# Reading a nanobody's interface with a DUF3253 protein

The target is a DUF3253 domain-containing protein from Burkholderiales: MRADDRREIEAIATAILGHLQTYPLAADSAAGVAQWWLGPPHDGASLHQVEQALEVLVARGVLRRLRLSDGGILYSQVLPTQQ

The starting binder is a nanobody of 118 residues: QVQLQESGGGLVQAGGSLRLSCAASGSIVRTYPMGWYRQAPGKEREFVAAIFPSGRTNYADSVKGRFTISRDNAKNTVYLQMNSLKPEDTAVYYCAVNDFNVAGGLYWGQGTQVTVSS

The two are predicted to dock like this:
């Protein structure tokens, strides 16, 4: 991943976390995150960039993937106070 | 369940305009982000536009500058003004509401047909 690309992905990841700070129980697919969680200046982020940002947050243990029975994937916050 | 009823679809020539309406149950329009999706035959349903309780909007790249989403909180109604219509805009248009407090909280109505002839 090029340095400029990583910087953009980190900015999108930060925006995703901002949405979850307001709505801690929100969960959606990568497409839903791209369409509904991001405002300016990230409201033009591509689905691929959003997927990369979500996967960065999963690798850090901040988000988890929830695999649905139809094969779809939702991303949700790992909440430390919930067991 | 949320109830959403779309109207305003029809047949229009390319370059023309249509205004879609979505009547929502309760005080949903003031409370939840709302938007529009569309689905052409044989294609996946795709995002068109959203409007948030704050008044912020988001648009798919394919409709930016041509479509405008708006709302009337007193009438509990969301609108999609579609200008400069193209044949590729032909689809069933669905009103949608998204509840961020529930995983998978996206709901939509039965849809209204928009057909753009060349």
């Amino acid at each position: 991943m090029r340095a400029d690309d990583r910087r953009e992905i980190e900015a999108i990841a930060t925006a995703i976390l901002g949405h979850l700070q307001t709505y801690p129980l929100a969960a959606d697919s990568a497409a839903g995150v791209a369409q509904w969680w991001l405002g300016p200046p990230h409201d033009g982020a591509s689905l691929h960039q959003v997927e990369q940002a979500l996967e960065v947050l999963v690798a850090r243990g901040v988000l988890r993937r929830l695999r649905l029975s139809d094969g779809g994937i939702l991303y949700s916050q790992v909440l430390p106070t919930q067991q | 369940q949320v109830q959403l009823q779309e109207s305003g679809g029809g047949l229009v020539q390319a370059g023309g305009s249509l205004r879609l309406s979505c009547a929502a149950s309760g005080s949903i329009v003031r409370t939840y982000p709302m938007g529009w999706y569309r689905q052409a035959p044989g294609k996946e349903r795709e995002f068109v536009a959203a409007i948030f309780p704050s008044g912020r909007t988001n648009y798919a790249d394919s409709v930016k500058g041509r479509f405008t989403i708006s709302r009337d909180n007193a009438k509990n109604t969301v609108y999609l003004q579609m200008n400069s219509l193209k044949p590729e805009d032909t689809a069933v248009y669905y009103c949608a509401v998204n509840d961020f407090n529930v995983a998978g909280g996206l709901y939509w109505g039965q849809g209204t047909q928009v057909t753009v002839s060349s």

The site on the target includes helical residues H19, A34, Q35 and W36, strand residue L74, and loop residues Y23, L25 to D28, W37 to P40 and D43. Numbering runs sequentially along each chain and follows no antibody scheme.

All structures and outcomes here are computed predictions, not measurements from an assay. Each variant adds a mutation to the template, the best design so far, and is compared with it.

## CDR3 and CDR2 at the interface

Is G104V, in the binder's CDR3 loop, a neutral change for binding? No, it is predicted to be beneficial. The starting design cannot be placed reliably on the target, whereas in the variant V104 packs against target L74 and forms a backbone-to-backbone hydrogen bond with target A27. Valine may help both by supplying a hydrophobic surface and by restraining a backbone that glycine leaves flexible. This variant becomes the template.

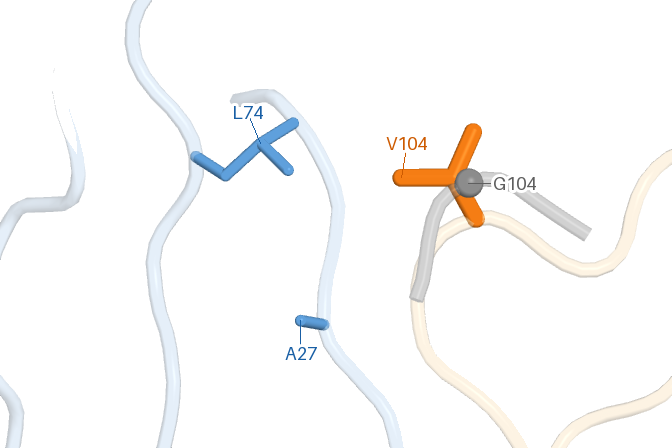
G104V beside target A27 and L74, with the old side chain in gray, the new one in orange and target residues in blue. Throughout, dashed lines are the polar contacts of just the one model drawn; some don't hold up in repeat predictions, and the text doesn't count them.

What does N58V, in CDR2, mean for binding? Predicted binding is greatly reduced. Binder N58 donates a hydrogen bond to the backbone of target Q35, and with valine the complex has no dependable arrangement. A valine side chain cannot make that bond, which may explain the loss. The template keeps N58.

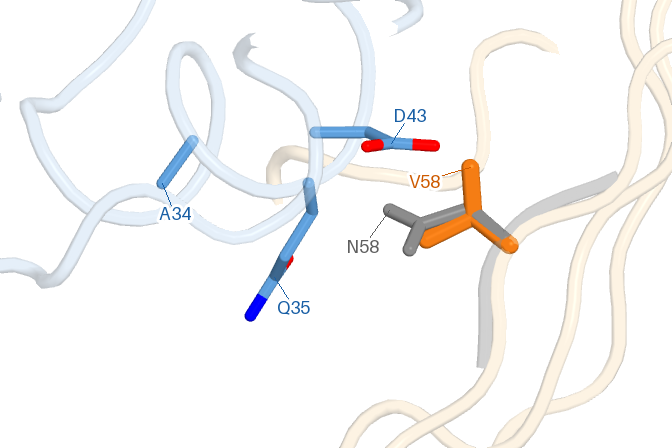
N58V laid onto the template's pose, with target A34, Q35 and D43.

What is the expected outcome of F52L, also in CDR2? Binding is probably much diminished. Binder F52 rests against target W36, while the leucine variant has no clear placement. Leucine is still hydrophobic, so the flat aromatic ring may be what suits the tryptophan. F52 stays.

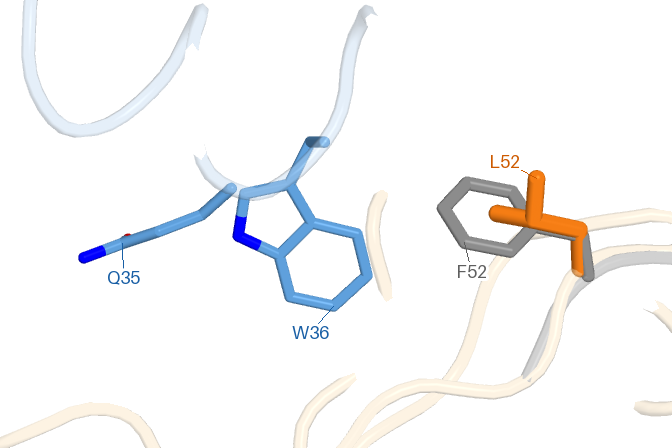
F52L laid onto the template's pose, with target Q35 and W36.

Does the CDR3 variant F100Y hold onto the target as well as the template? No, it is predicted to hold on far less well. Binder F100 nestles among target H19, Y23, W36 and W37, but with tyrosine the binding mode becomes uncertain. The added hydroxyl may be hard to accommodate among these rings, and the mutation is dropped.

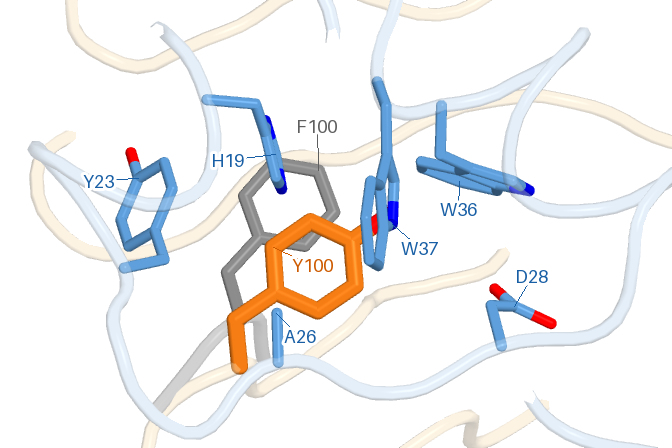
F100Y among target H19, Y23, A26, D28, W36 and W37.

## Around target W36 and the L25 to D28 loop

Is M34D, in CDR1, neutral as far as binding goes? No, it is predicted to be highly detrimental. Binder M34 only grazes target W36, yet the aspartate variant cannot be placed with confidence. This position usually faces a nanobody's core, so a buried charge might disturb the support for CDR1. The template is unchanged.

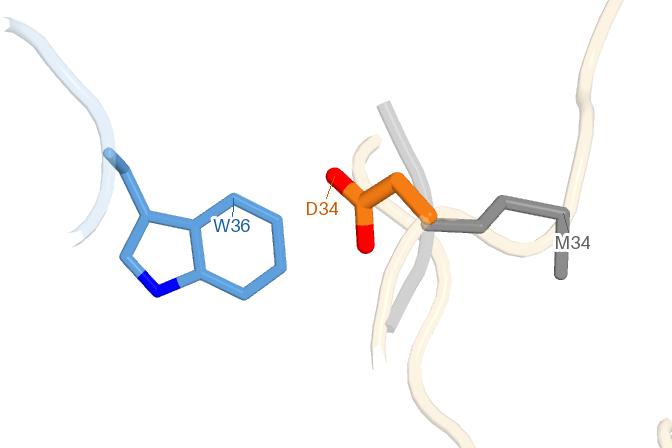
M34D laid onto the template's pose, with target W36.

How does V102M, in CDR3, affect binding? Modelled binding is reduced, so V102 remains. The valine lightly brushes target L25, A26 and A27, and methionine leaves the binder's position unresolved. Such faint contacts do not explain the result, though a longer, more flexible side chain might unsettle the loop.

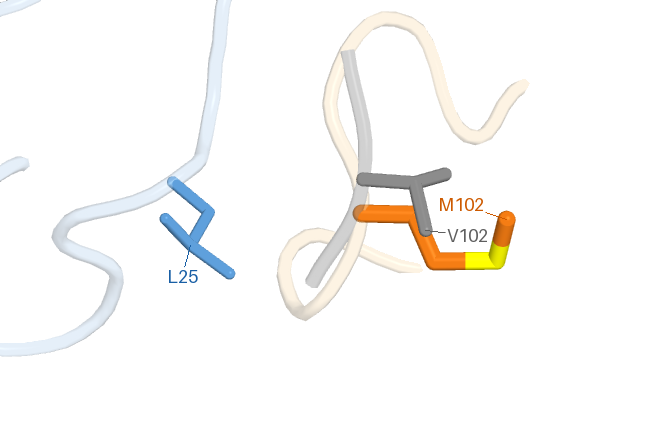
V102M beside target L25.

What should we expect from F52M in CDR2? Binding is probably much weaker. The packing of binder F52 against target W36 gives way to an uncertain complex, as it does with leucine. Neither a branched nor a flexible hydrophobic chain replaces phenylalanine, which strengthens the inference that the ring matters. F52 is kept.

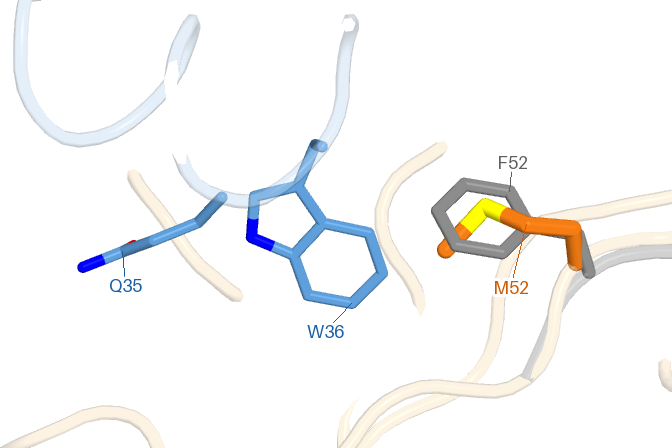
F52M laid onto the template's pose, with target Q35 and W36.

Does the binder grip as well with N98W in CDR3? No, its predicted grip is far weaker. Binder N98 lies against target W36, and no reliable arrangement emerges with tryptophan in its place. The broad, rigid ring may be too bulky for this space. The variant is set aside.

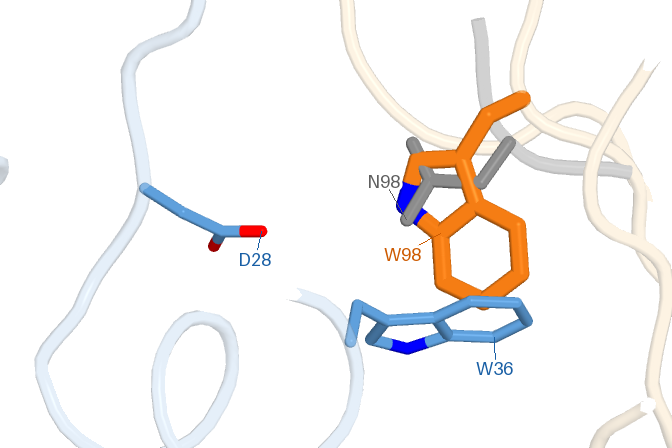
N98W laid onto the template's pose, with target D28 and W36.

Is A103P, in CDR3, a neutral mutation? No, it is computed to benefit binding, and it joins G104V in the template. Alanine and proline both just skim target L25 and A27, so the contacts offer no explanation. Proline restricts the backbone and may hold the loop in a shape that suits the neighbouring binder residue V104.

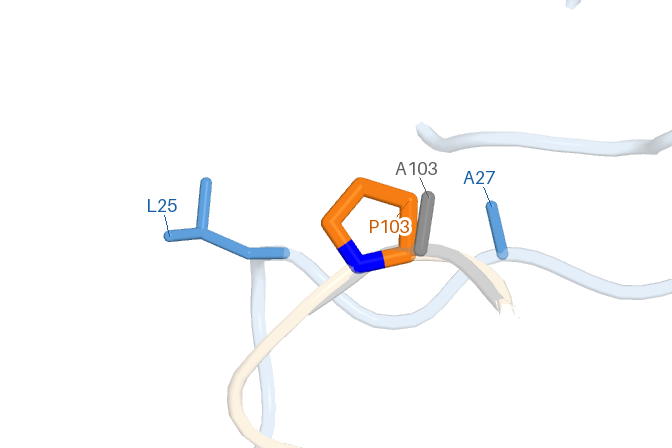
A103P beside target L25 and A27.

What is the consequence of M34I in CDR1? Predicted binding is reduced, and M34 stays. Both side chains make only marginal contact with target W36, which leaves the loss unexplained at the interface. Taken with M34D, it suggests that methionine's shape and hydrophobicity both matter within the nanobody itself.

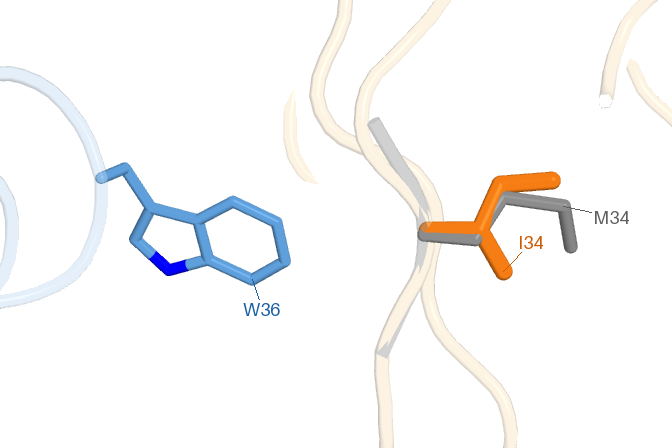
M34I beside target W36.

What is the likely outcome of N98K in CDR3? Binding is predicted to improve greatly. Like asparagine, lysine packs against target W36, but it also forms a salt bridge with target D28. Its slender chain plausibly fits where tryptophan's ring does not, while delivering a positive charge to the acidic side chain. N98K is carried into the template.

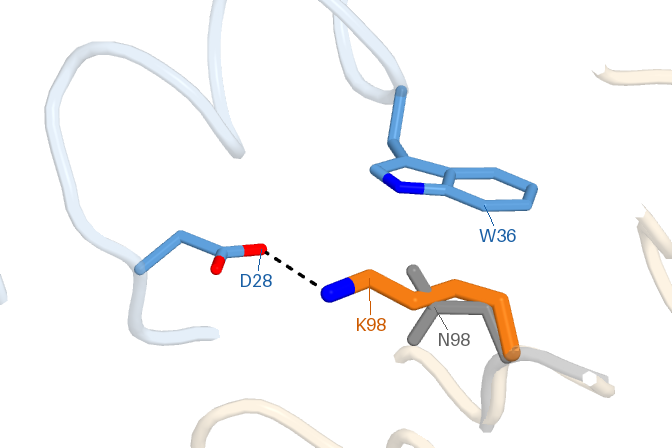
N98K with target D28 and W36.

Does K98R, at the same position, hold the target just as well? No, it is expected to hold less well, so K98 stays. Arginine retains the salt bridge with target D28 and the packing against target W36. Elsewhere, binder V104 gains packing against target A27, but binder Y37 loses its hydrogen bond to target Q35 and binder L106 no longer packs against target W36. The larger charged group may shift the interface enough to cost these contacts.

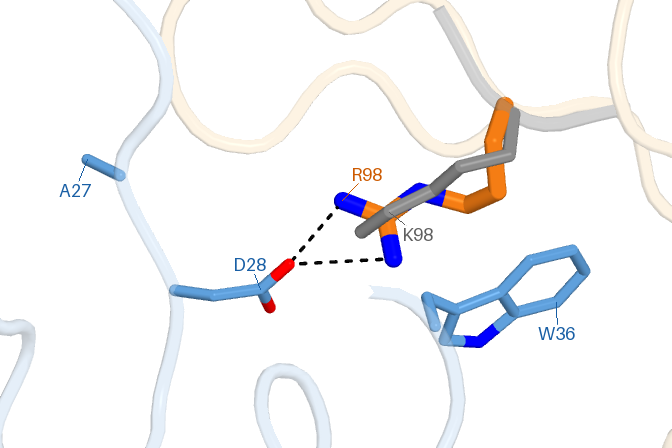
K98R with target A27, D28 and W36.

## The target's aromatic patch and its edges

Is F100W, in CDR3, neutral for binding? No, it is predicted to be detrimental. Tryptophan keeps phenylalanine's contacts with target H19, Y23 and W36 and adds a backbone-to-backbone hydrogen bond with target A26, but loses the packing against target W37. Together with F100Y, this suggests a site that fits phenylalanine better than its larger relatives. F100 remains.

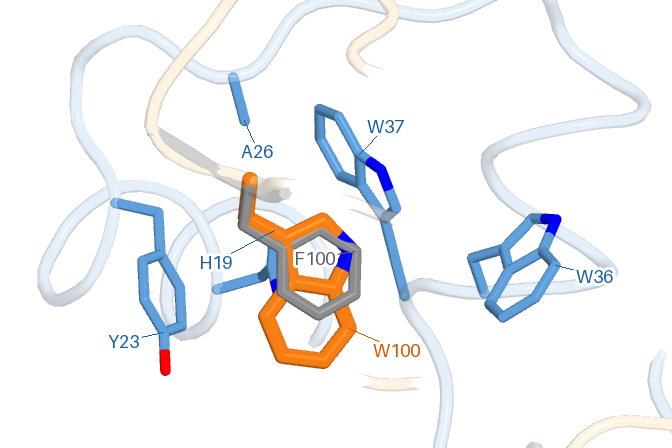
F100W among target H19, Y23, A26, W36 and W37.

What does P33A, in CDR1, do to binding? Computed binding is reduced, and the template keeps P33. Proline and alanine both sit against target W36, so no lost partner accounts for the difference. Proline's ring may offer a fuller packing surface or help to shape CDR1.

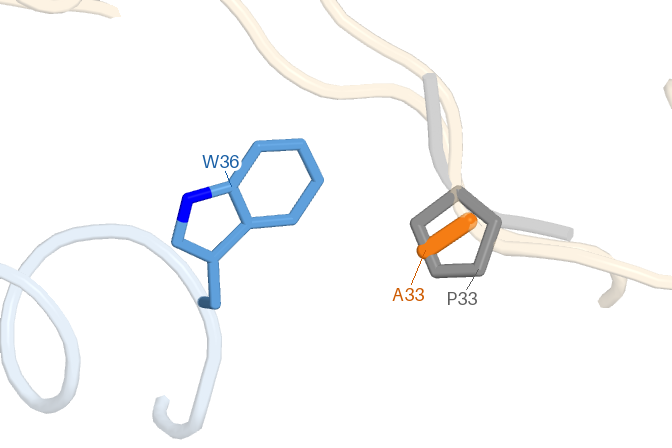
P33A beside target W36.

What outcome is expected for P103D in CDR3? Binding is probably greatly diminished. In the current template, binder P103 packs against target A27, and aspartate exchanges that packing for a hydrogen bond between their backbones. The bond apparently cannot make up for losing proline's rigidity or for placing a charge by a nonpolar stretch of the target. P103 is retained.

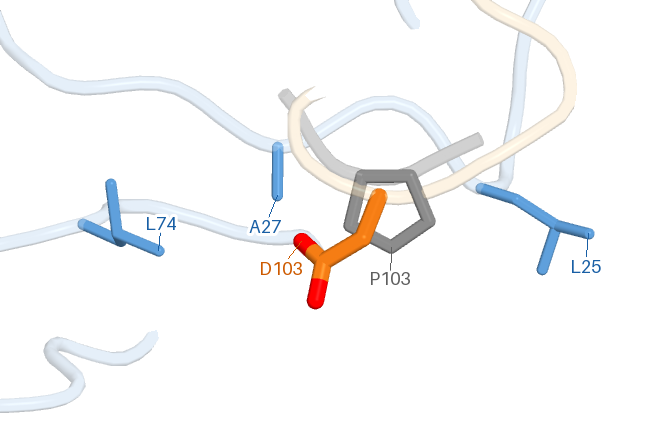
P103D with target L25, A27 and L74.

Does the P103N variant hold on as well as the template? No, its predicted hold is far weaker, and it is not adopted. Asparagine packs against target A27 as proline does, so this contact does not explain the drop. Since an uncharged replacement also fares poorly, and proline outperforms alanine, backbone restraint is a plausible common thread.

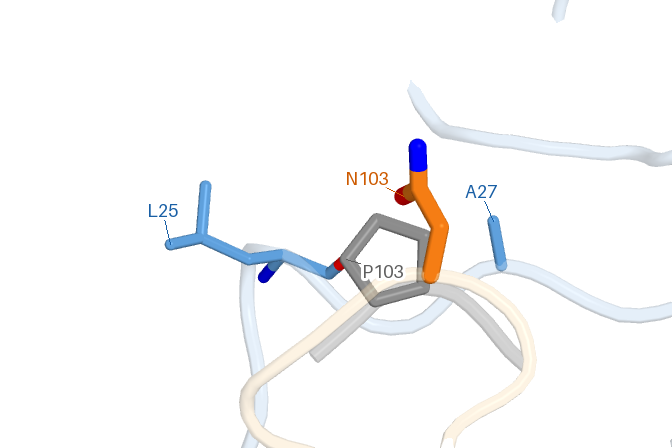
P103N beside target L25 and A27.

Is G35V, in CDR1, a neutral change? No, it is modelled as detrimental, so G35 stays. Glycine scarcely reaches target W36, whereas valine packs against it. However, binder Y37 loses its hydrogen bonds to target Q35 and W36, and binder R56 loses its bond to the backbone of target L38. The added bulk may nudge the target away from these polar partners.

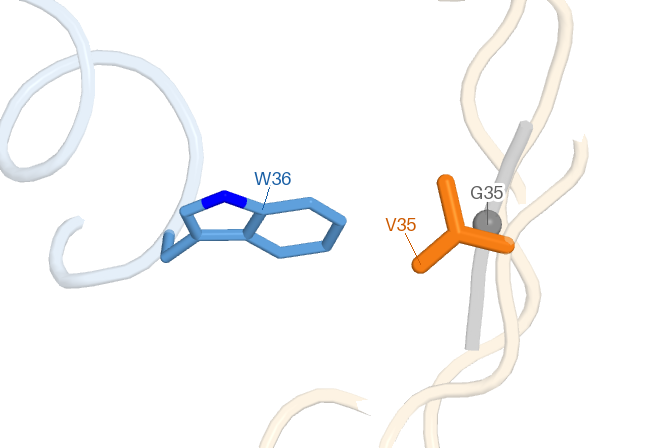
G35V beside target W36.

## The whole interface

The best design overall is N98K/A103P/G104V, which has a confidently modelled interface and is predicted to bind far better than the start: QVQLQESGGGLVQAGGSLRLSCAASGSIVRTYPMGWYRQAPGKEREFVAAIFPSGRTNYADSVKGRFTISRDNAKNTVYLQMNSLKPEDTAVYYCAVKDFNVPVGLYWGQGTQVTVSS

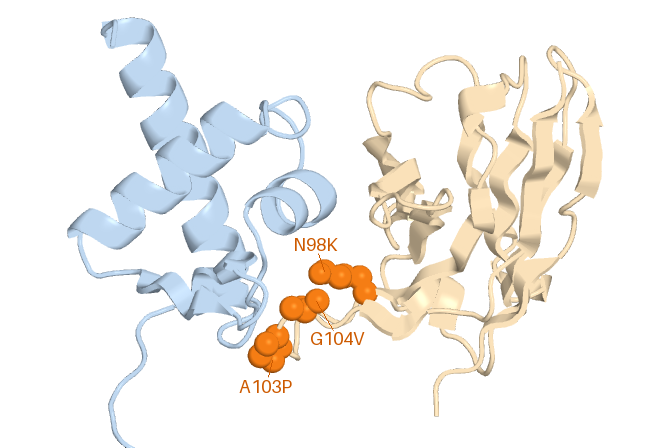
The final complex, with the target in pale blue, the binder in pale orange and the side chains that differ from the start as orange spheres.

The predictions favor a binder that surrounds target W36. Binder P33 in CDR1, A50 and F52 in CDR2, K98 and L106 in CDR3, and framework residues Y37 and F47 all pack against it. Among the side chains tried, the preferred ones are proline at binder position 33, phenylalanine at 52 and lysine at 98, where the charge reaches target D28. Phenylalanine is also preferred at 100, against target H19, Y23, W36 and W37.

Around that center, the modelled interface uses polar side chains: binder Y37 bonds to target Q35 and W36, binder N58 to the backbone of target Q35, and binder R56 to the backbone of target L38. Near target A27 and L74, the predictions favor a rigid proline at binder position 103, with valine on either side at 102 and 104.

They disfavor larger aromatics at binder position 100, aliphatic replacements at 52, tryptophan or arginine at 98, a nonpolar substitute at 58, polar replacements at 103, added bulk at 35, and aspartate or isoleucine in place of M34. As G35V and F100W suggest, a new contact can cost more than it brings when it disturbs those already in place.